# Tuning a nanobody against a cotton RNase H type-1 protein

A phenylalanine sits on a helix of this target, an RNase H type-1 domain-containing protein from Gossypium, with a glutamate and a methionine about one turn along. The binder is a nanobody, numbered sequentially along its chain and not by an antibody scheme. Every structure and binding effect described here is a computational prediction, not a measurement.

The target sequence, possibly one domain of the protein: MSSKWLPPERAVVKINFDATFKQNLHQSCSSFVIRNDLGLVMGSGLILNSNVADAFSSEALACLQTLTFAKEMGLS

The starting nanobody: QVQLQESGGGLVQAGGSLRLSCAASGSTSSIAGMGWYRQAPGKEREFVATITRSGIAIYADSVKGRFTISRDNAKNTVYLQMNSLKPEDTAVYYCAVILRRRSGSSLEPDYWGQGTQVTVSS

In silico complex, binder last:
């Protein structure tokens, strides 16, 4: 019978975000990528947003959503 | 201080769907994130999905587009809707919670459930 050492889960170090905007639809898509301290992707998410006025609003919304995630999860 | 009870696992044919539930009890006011991990025989436990109190969700690439995480904050319950299941999704699925933290750089769960078996046959 053999056993295998499993490393601890890597700490989350960085969250990157981006936004895309469809002016005709007043919609945006916020995307996030979460990376560990080795730069490897741990996971990602997408949020579809409606009633978005312009491209500036779409960037601000994605930023707010990222900061909200970081605050809720205790990431600094 | 937090107890987690998973349900909804079982045997399903490939292409099928299952919905997992996990109810949290005890000191639930401090829960920030709720999520799911899985462990197949002979493999490391791997991240599946997590969702914050405000509803922001992240997924592992292997399940994105097929699985949807949601939560009911009033019931302190998290759900995992698993669609288009594949034999590779066969694993024990563990509910996990992350407590509110003042600061840090880790998404390591603070509490784990006992797990529920999901078996996908071809």
């Amino acid at each position: 019978m053999s056993s295998k050492w499993l490393p601890p889960e890597r700490a989350v170090v960085k969250i990157n975000f981006d936004a895309t905007f469809k002016q005709n639809l007043h919609q945006s898509c916020s995307s996030f990528v979460i990376r560990n301290d080795l730069g490897l992707v741990m996971g990602s998410g997408l949020i579809l947003n409606s009633n978005v006025a312009d491209a500036f609003s779409s960037e601000a919304l994605a930023c707010l959503q990222t900061l909200t995630f970081a605050k809720e999860m205790g990431l600094s | 201080q937090v107890q987690l009870q998973e349900s909804g696992g079982g045997l399903v044919q490939a292409g099928g769907s299952l919905r997992l539930s996990c109810a949290a009890s005890g000191s639930t006011s401090s829960i920030a994130g709720m999520g799911w991990y899985r462990q197949a025989p002979g493999k490391e436990r791997e991240f599946v999905a997590t969702i914050t109190r405000s509803g922001i969700a992240i997924y592992a690439d292997s399940v994105k587009g097929r699985f949807t995480i949601s939560r009911d904050n009033a019931k302190n319950t998290v759900y995992l809707q698993m669609n288009s299941l594949k034999p590779e999704d066969t694993a024990v699925y563990y509910c996990a919670v992350i407590l509110r933290r003042r600061s840090g750089s880790s998404l390591e769960p603070d509490y784990w459930g006992q797990g529920t078996q999901v078996t996908v046959s071809s």

Each trial mutates the incumbent, meaning the best design so far, and is judged against it. Mutations are always in the nanobody, and target residues are marked as such.

## Ile56→Tyr

Q: Does Ile56→Tyr make a stronger binder, a weaker one, or no difference?

A: A weaker binder, by prediction. Ile56, in CDR2, packs against target Phe32, Ile47, Thr68 and Phe69. With tyrosine, no reliable complex emerges, perhaps because the ring is too bulky for this mostly nonpolar patch.

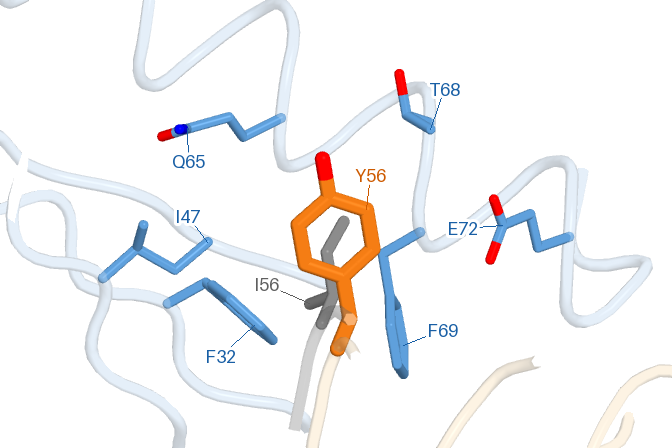
Ile56→Tyr near target Phe32, Ile47, Thr68 and Phe69, with the old side chain gray, the new one orange and the target's residues blue. Dashes in these pictures mark polar contacts in a single prediction; the discussion ignores those that don't recur across predictions.

## Ser105→Val

Q: Would Ser105→Val be a gain or a loss for binding?

A: A predicted loss. Ser105, in CDR3, forms a backbone-to-backbone hydrogen bond with target Val12. Valine could in principle keep that bond, so the contacts do not explain why the variant cannot be placed with confidence.

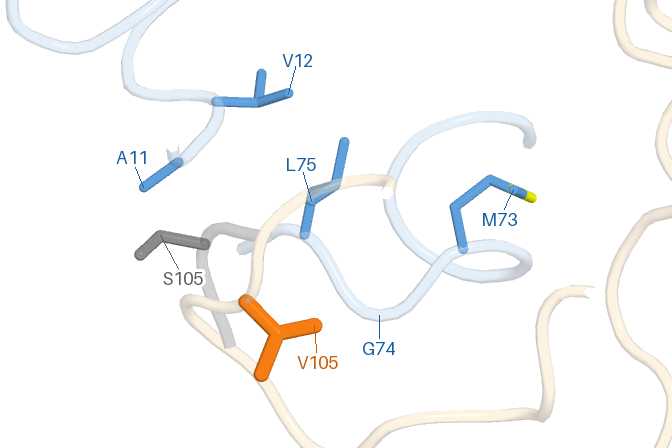
Ser105→Val near target Ala11, Val12 and Leu75.

## Gly33→Phe/Ile58→Leu/Ser103→Asp/Ser105→Trp

Q: Does Gly33→Phe/Ile58→Leu/Ser103→Asp/Ser105→Trp weaken binding?

A: Yes, it is predicted to. In the incumbent, Gly33 in CDR1 grazes target Met73, and Ile58 in CDR2 rests on target Ile34, Ser44 and Phe69. Ser103 in CDR3 brushes target Gly74 and Ser76, while Ser105 bonds to target Val12. The variant's position is uncertain. The added rings may crowd the interface, but no single mutation can be blamed.

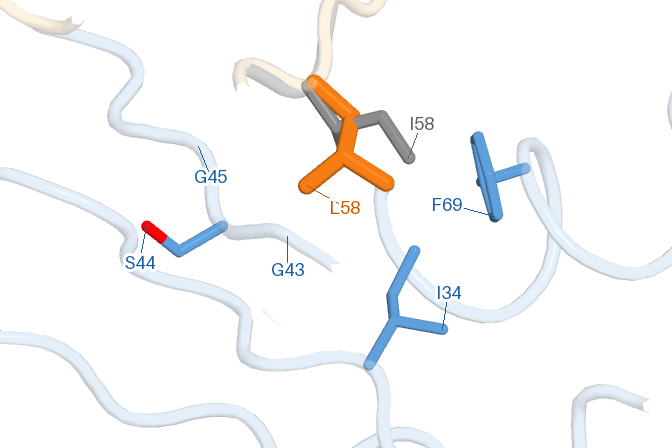
Ile58→Leu near target Ile34, Ser44 and Phe69, with the designs superimposed.

## Ile56→Leu

Q: Is binding better after Ile56→Leu, or not?

A: Not better; the prediction is about the same. Leucine keeps the packing on target Ile47 and Phe69 while giving up target Phe32 and Thr68. An aliphatic side chain of this size seems to be enough. The starting design remains the incumbent.

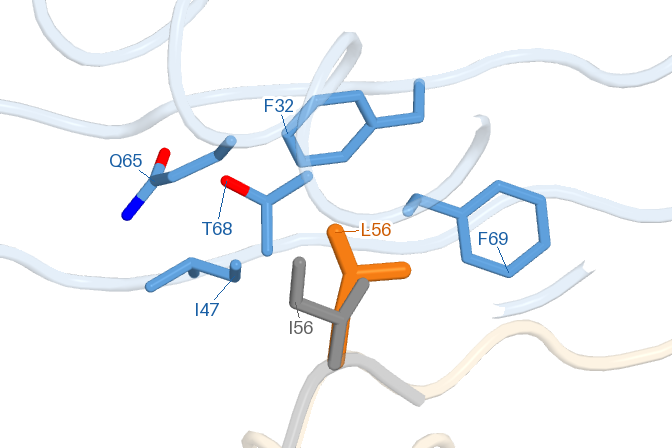
Ile56→Leu near target Phe32, Ile47, Thr68 and Phe69.

## Ile58→Pro

Q: Which bin does Ile58→Pro belong in: stronger binder, weaker binder or no change?

A: Stronger binder, by a large predicted margin. The nanobody shifts on the target. Where isoleucine met target Ile34, Ser44 and Phe69, proline meets target Phe32, Gly45 and Phe69. Tyr59 moves its backbone hydrogen bond from target Ser44 to target Leu46, Ala32 gains packing on target Met73, and Thr50 on target Phe69. Hydrogen bonds from Lys64 to target Ser44 and from Gly104 to target Gly74 are lost.

Proline's compact, rigid ring plausibly suits the aromatic neighbors and favors this new alignment along the target's strand. This variant becomes the incumbent.

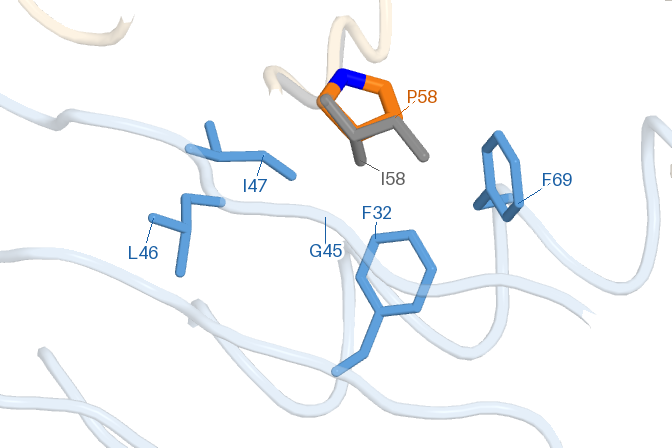
Ile58→Pro near target Phe32, Gly45 and Phe69, with the designs superimposed.

## Thr52→Asn

Q: Is Thr52→Asn a gain or a loss for binding to the target?

A: A large loss in the prediction. Thr52, in CDR2, hydrogen-bonds to target Glu72 and packs against both it and target Phe69. Asparagine yields no dependable complex. It can donate hydrogen bonds too, but its longer reach and lack of a methyl group probably fit this double role poorly.

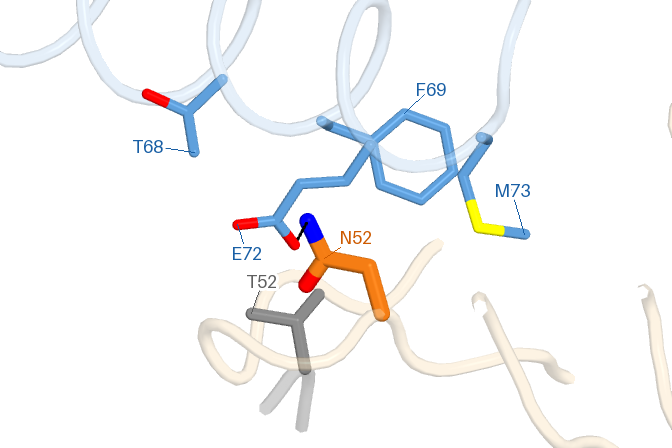
Thr52→Asn near target Phe69, Glu72 and Met73.

## Ala57→Glu/Leu99→Gln/Gly104→Ser/Leu107→Ile

Q: Does Ala57→Glu/Leu99→Gln/Gly104→Ser/Leu107→Ile weaken binding?

A: Yes, sharply, according to the prediction. Ala57 in CDR2 only skims target Leu46 and Ile47. In CDR3, Leu99 skims target Met73 and Gly104 target Val12 and Met42, while Leu107 packs on target Phe69, Met73 and Leu75. The variant finds no clear placement. A charge beside a nonpolar strand could be costly, though the cause is not isolated.

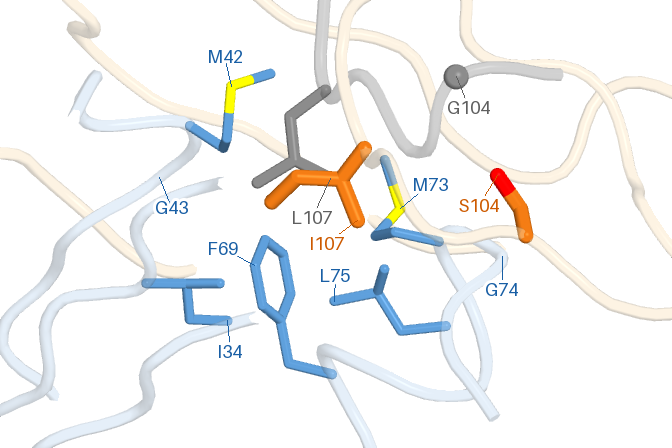
Leu107→Ile and Gly104→Ser near target Met42, Phe69, Met73 and Leu75.

## Arg100→Tyr

Q: Does Arg100→Tyr leave binding better, or not?

A: Not better. It is predicted to be much worse. Arg100, in CDR3, lies against target Gly74, just past the helix, and with tyrosine the docking becomes unreliable. A flexible, charged chain may suit this spot better than a stiff ring, but such modest contact explains little.

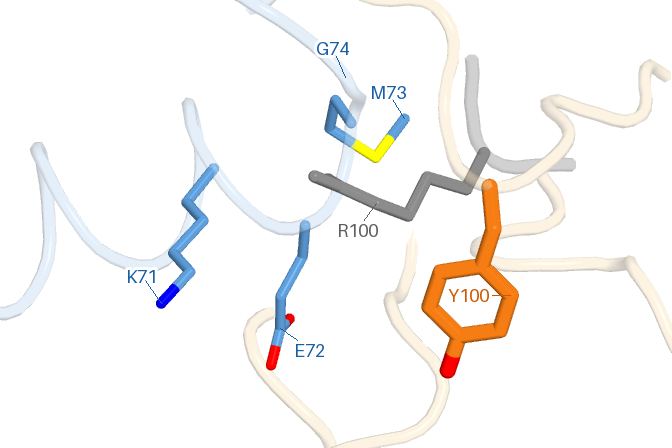
Arg100→Tyr near target Glu72, Met73 and Gly74.

## Ser105→Thr

Q: Is the Ser105→Thr variant a stronger binder, a weaker one, or unchanged?

A: Essentially unchanged, as modelled. Serine now only grazes target Val13, Met42 and Leu75. Threonine packs on target Val12 and Val13, and Gly104 gains backbone hydrogen bonds to target Gly74 and Ser76. Extra contacts evidently need not improve a design, and the incumbent keeps its serine.

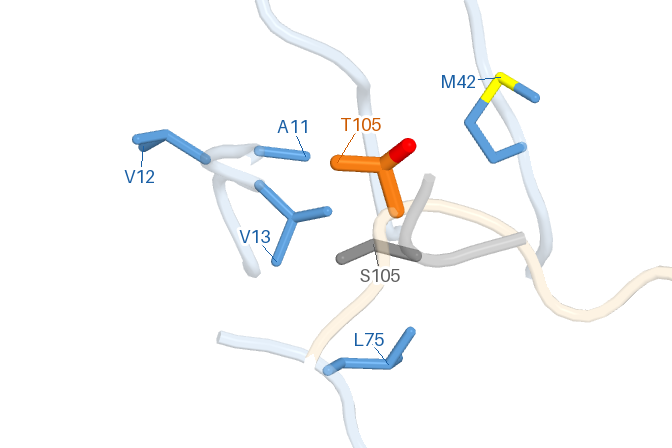
Ser105→Thr near target Val12, Val13, Met42 and Leu75.

## Ser54→Pro/Tyr59→Ile/Ile98→Thr/Ser105→Glu

Q: Would binding gain or lose from Ser54→Pro/Tyr59→Ile/Ile98→Thr/Ser105→Glu?

A: It is predicted to lose heavily. Ser54, in CDR2, hydrogen-bonds to target Glu72 through both backbone and side chain. Tyr59 pairs with the backbone of target Leu46, Ile98 in CDR3 packs on target Met73, and Ser105 makes only glancing contact. No trustworthy complex results. Proline has neither a backbone NH nor a hydroxyl to offer the glutamate, which makes it a suspect, though an unproven one.

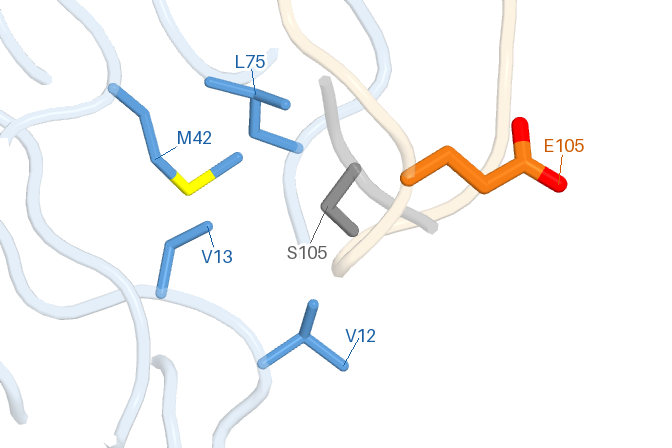
Ser105→Glu near target Val12, Val13, Met42 and Leu75, with the designs superimposed.

## Ile56→Asn

Q: Is binding weakened by Ile56→Asn?

A: Yes, and the predicted drop is large. Ile56 now lies along target Gln65, Thr68 and Phe69 on the helix, and asparagine leaves the binding mode unresolved. Together with tyrosine and leucine, this suggests that the position wants a medium-sized, nonpolar side chain.

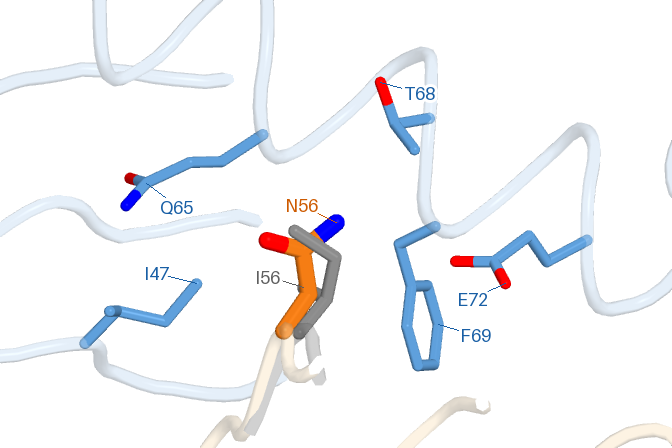
Ile56→Asn near target Gln65, Thr68 and Phe69, with the designs superimposed.

## Pro58→Ile/Arg100→Gln/Gly104→Val/Ser105→Ile

Q: Is binding better after Pro58→Ile/Arg100→Gln/Gly104→Val/Ser105→Ile, or not?

A: No, it is computed to be far worse. The set replaces the proline against target Phe32, Gly45 and Phe69, the arginine against target Gly74, and two small CDR3 residues that brush target Met42. The variant has no convincing docked position. Undoing the proline probably contributes, but the others may too.

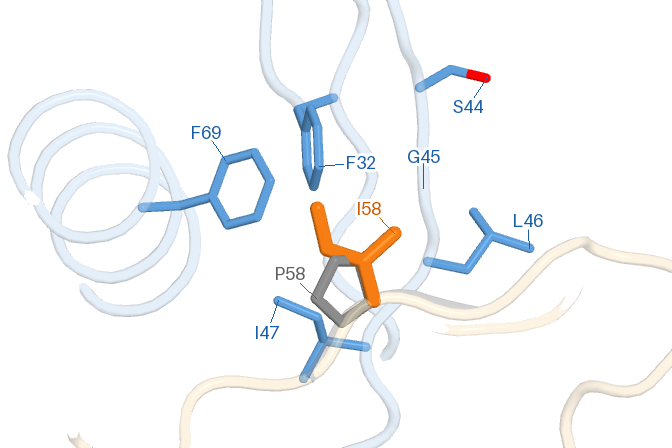
Pro58→Ile near target Phe32, Gly45 and Phe69, with the designs superimposed.

## Arg101→Lys

Q: Where does Arg101→Lys fall: stronger binder, weaker binder or no change?

A: Weaker binder, and by a wide predicted margin. Arginine and lysine at this CDR3 position both make only faint contact with target Met73 and Gly74, and both carry a positive charge. The contacts do not account for the result.

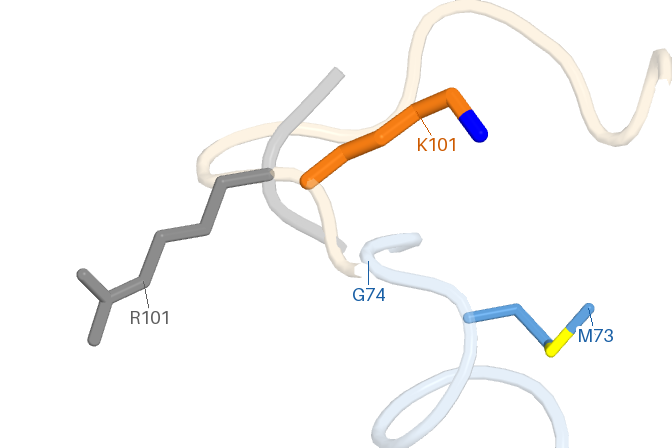
Arg101→Lys near target Met73 and Gly74.

## Ser54→Ala/Pro58→Phe/Arg100→Leu/Leu107→Ile

Q: Would Ser54→Ala/Pro58→Phe/Arg100→Leu/Leu107→Ile be a gain or a loss for binding?

A: A steep predicted loss. Alanine removes the hydroxyl that bonds to target Glu72, and phenylalanine puts a large ring where proline fitted against target Phe32 and Phe69. The residues packing on target Gly74 and on target Met73 and Leu75 change as well. The complex cannot be modelled reliably, and the effects cannot be separated.

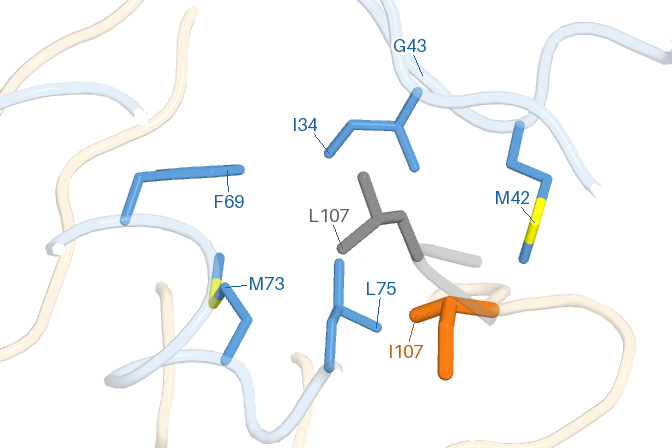
Leu107→Ile near target Phe69, Met73 and Leu75, with the designs superimposed.

## Leu107→Asn

Q: Does Leu107→Asn weaken binding?

A: No, it is predicted to strengthen it greatly. Leucine packed on target Phe69, Met73 and Leu75. Asparagine sits elsewhere, against target Leu40 and Met42, and hydrogen-bonds to the backbone of target Val41. Its amide can satisfy a backbone group as leucine cannot, which likely gives CDR3 a more specific anchor. This is the new incumbent.

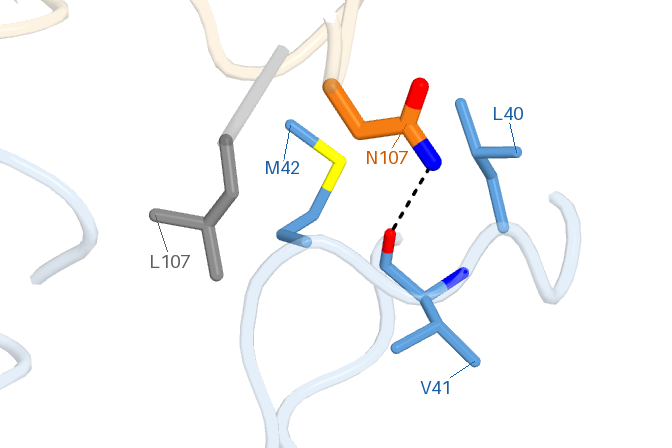
Leu107→Asn near target Leu40, Val41 and Met42, with the designs superimposed.

## Gly33→Ser/Tyr59→Gly/Ile98→Thr/Ser105→Asn

Q: Is binding better with Gly33→Ser/Tyr59→Gly/Ile98→Thr/Ser105→Asn, or not?

A: Better, yes, in the prediction. Ser33 packs on target Met73, which glycine hardly reached, and Thr98 keeps isoleucine's contact with that methionine. Gly59 retains the backbone bond to target Leu46, so the tyrosine ring appears dispensable. Asn105, like serine, only brushes target Asn36 and Leu40.

Some packing is lost: Thr50 on target Phe69, Thr52 on target Met73, and Lys64 on target Leu46. The credit belongs to the whole set, which is carried into the incumbent.

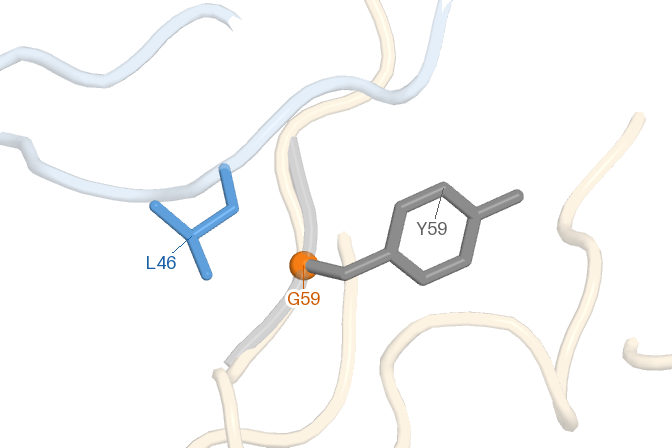
Tyr59→Gly beside target Leu46.

## Ala57→Trp

Q: Does Ala57→Trp give a stronger binder, a weaker binder or no change?

A: A much weaker binder, as computed. Alanine is only just in touch with target Leu46 and Ile47, and tryptophan produces no credible complex. So large a ring may disturb the way neighboring Ile56 and Pro58 sit on the target.

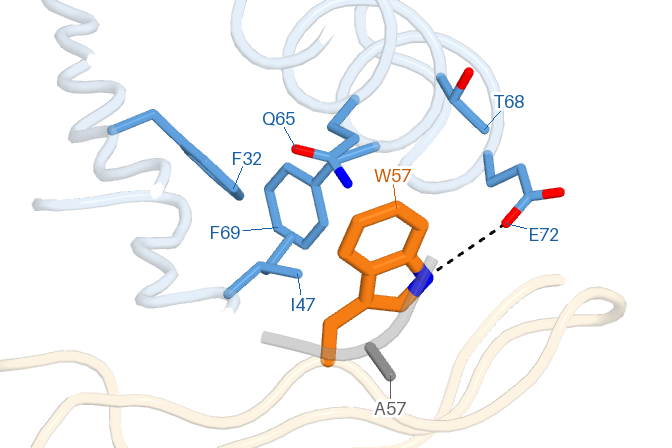
Ala57→Trp near target Phe32, Ile47 and Phe69.

## The resulting design

The best design carries Gly33→Ser/Ile58→Pro/Tyr59→Gly/Ile98→Thr/Ser105→Asn/Leu107→Asn. It is predicted to bind far better than the start, with a confidently modelled interface.

Its sequence: QVQLQESGGGLVQAGGSLRLSCAASGSTSSIASMGWYRQAPGKEREFVATITRSGIAPGADSVKGRFTISRDNAKNTVYLQMNSLKPEDTAVYYCAVTLRRRSGNSNEPDYWGQGTQVTVSS

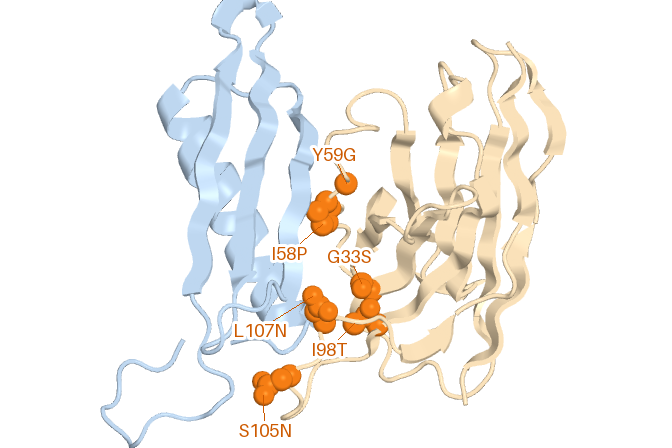
The whole final complex, with the target pale blue, the binder pale orange and the side chains that differ from the start as orange spheres.

## What this target wants

The predictions favor a compact, nonpolar CDR2 surface around target Phe69: a medium aliphatic side chain at nanobody position 56 and proline at 58. Target Glu72 is served by the small hydroxyl residues Thr52 and Ser54. Position 59 pairs with target Leu46 through its backbone and needs no large side chain, while framework Asp61 and Lys64 rest on target Leu46 and Leu48.

Target Met73 is surrounded by small residues, Ala32, Ser33 and Thr98, and by Arg101, which now bonds to its backbone and also packs on target Leu75. At 107, the predictions favor an asparagine that reaches the backbone of target Val41.

They disfavor tyrosine or asparagine at 56, tryptophan at 57, asparagine at 52 and, in the starting design, valine at 105. They also favor keeping Arg100 and Arg101, since tyrosine at the former and even lysine at the latter fare much worse.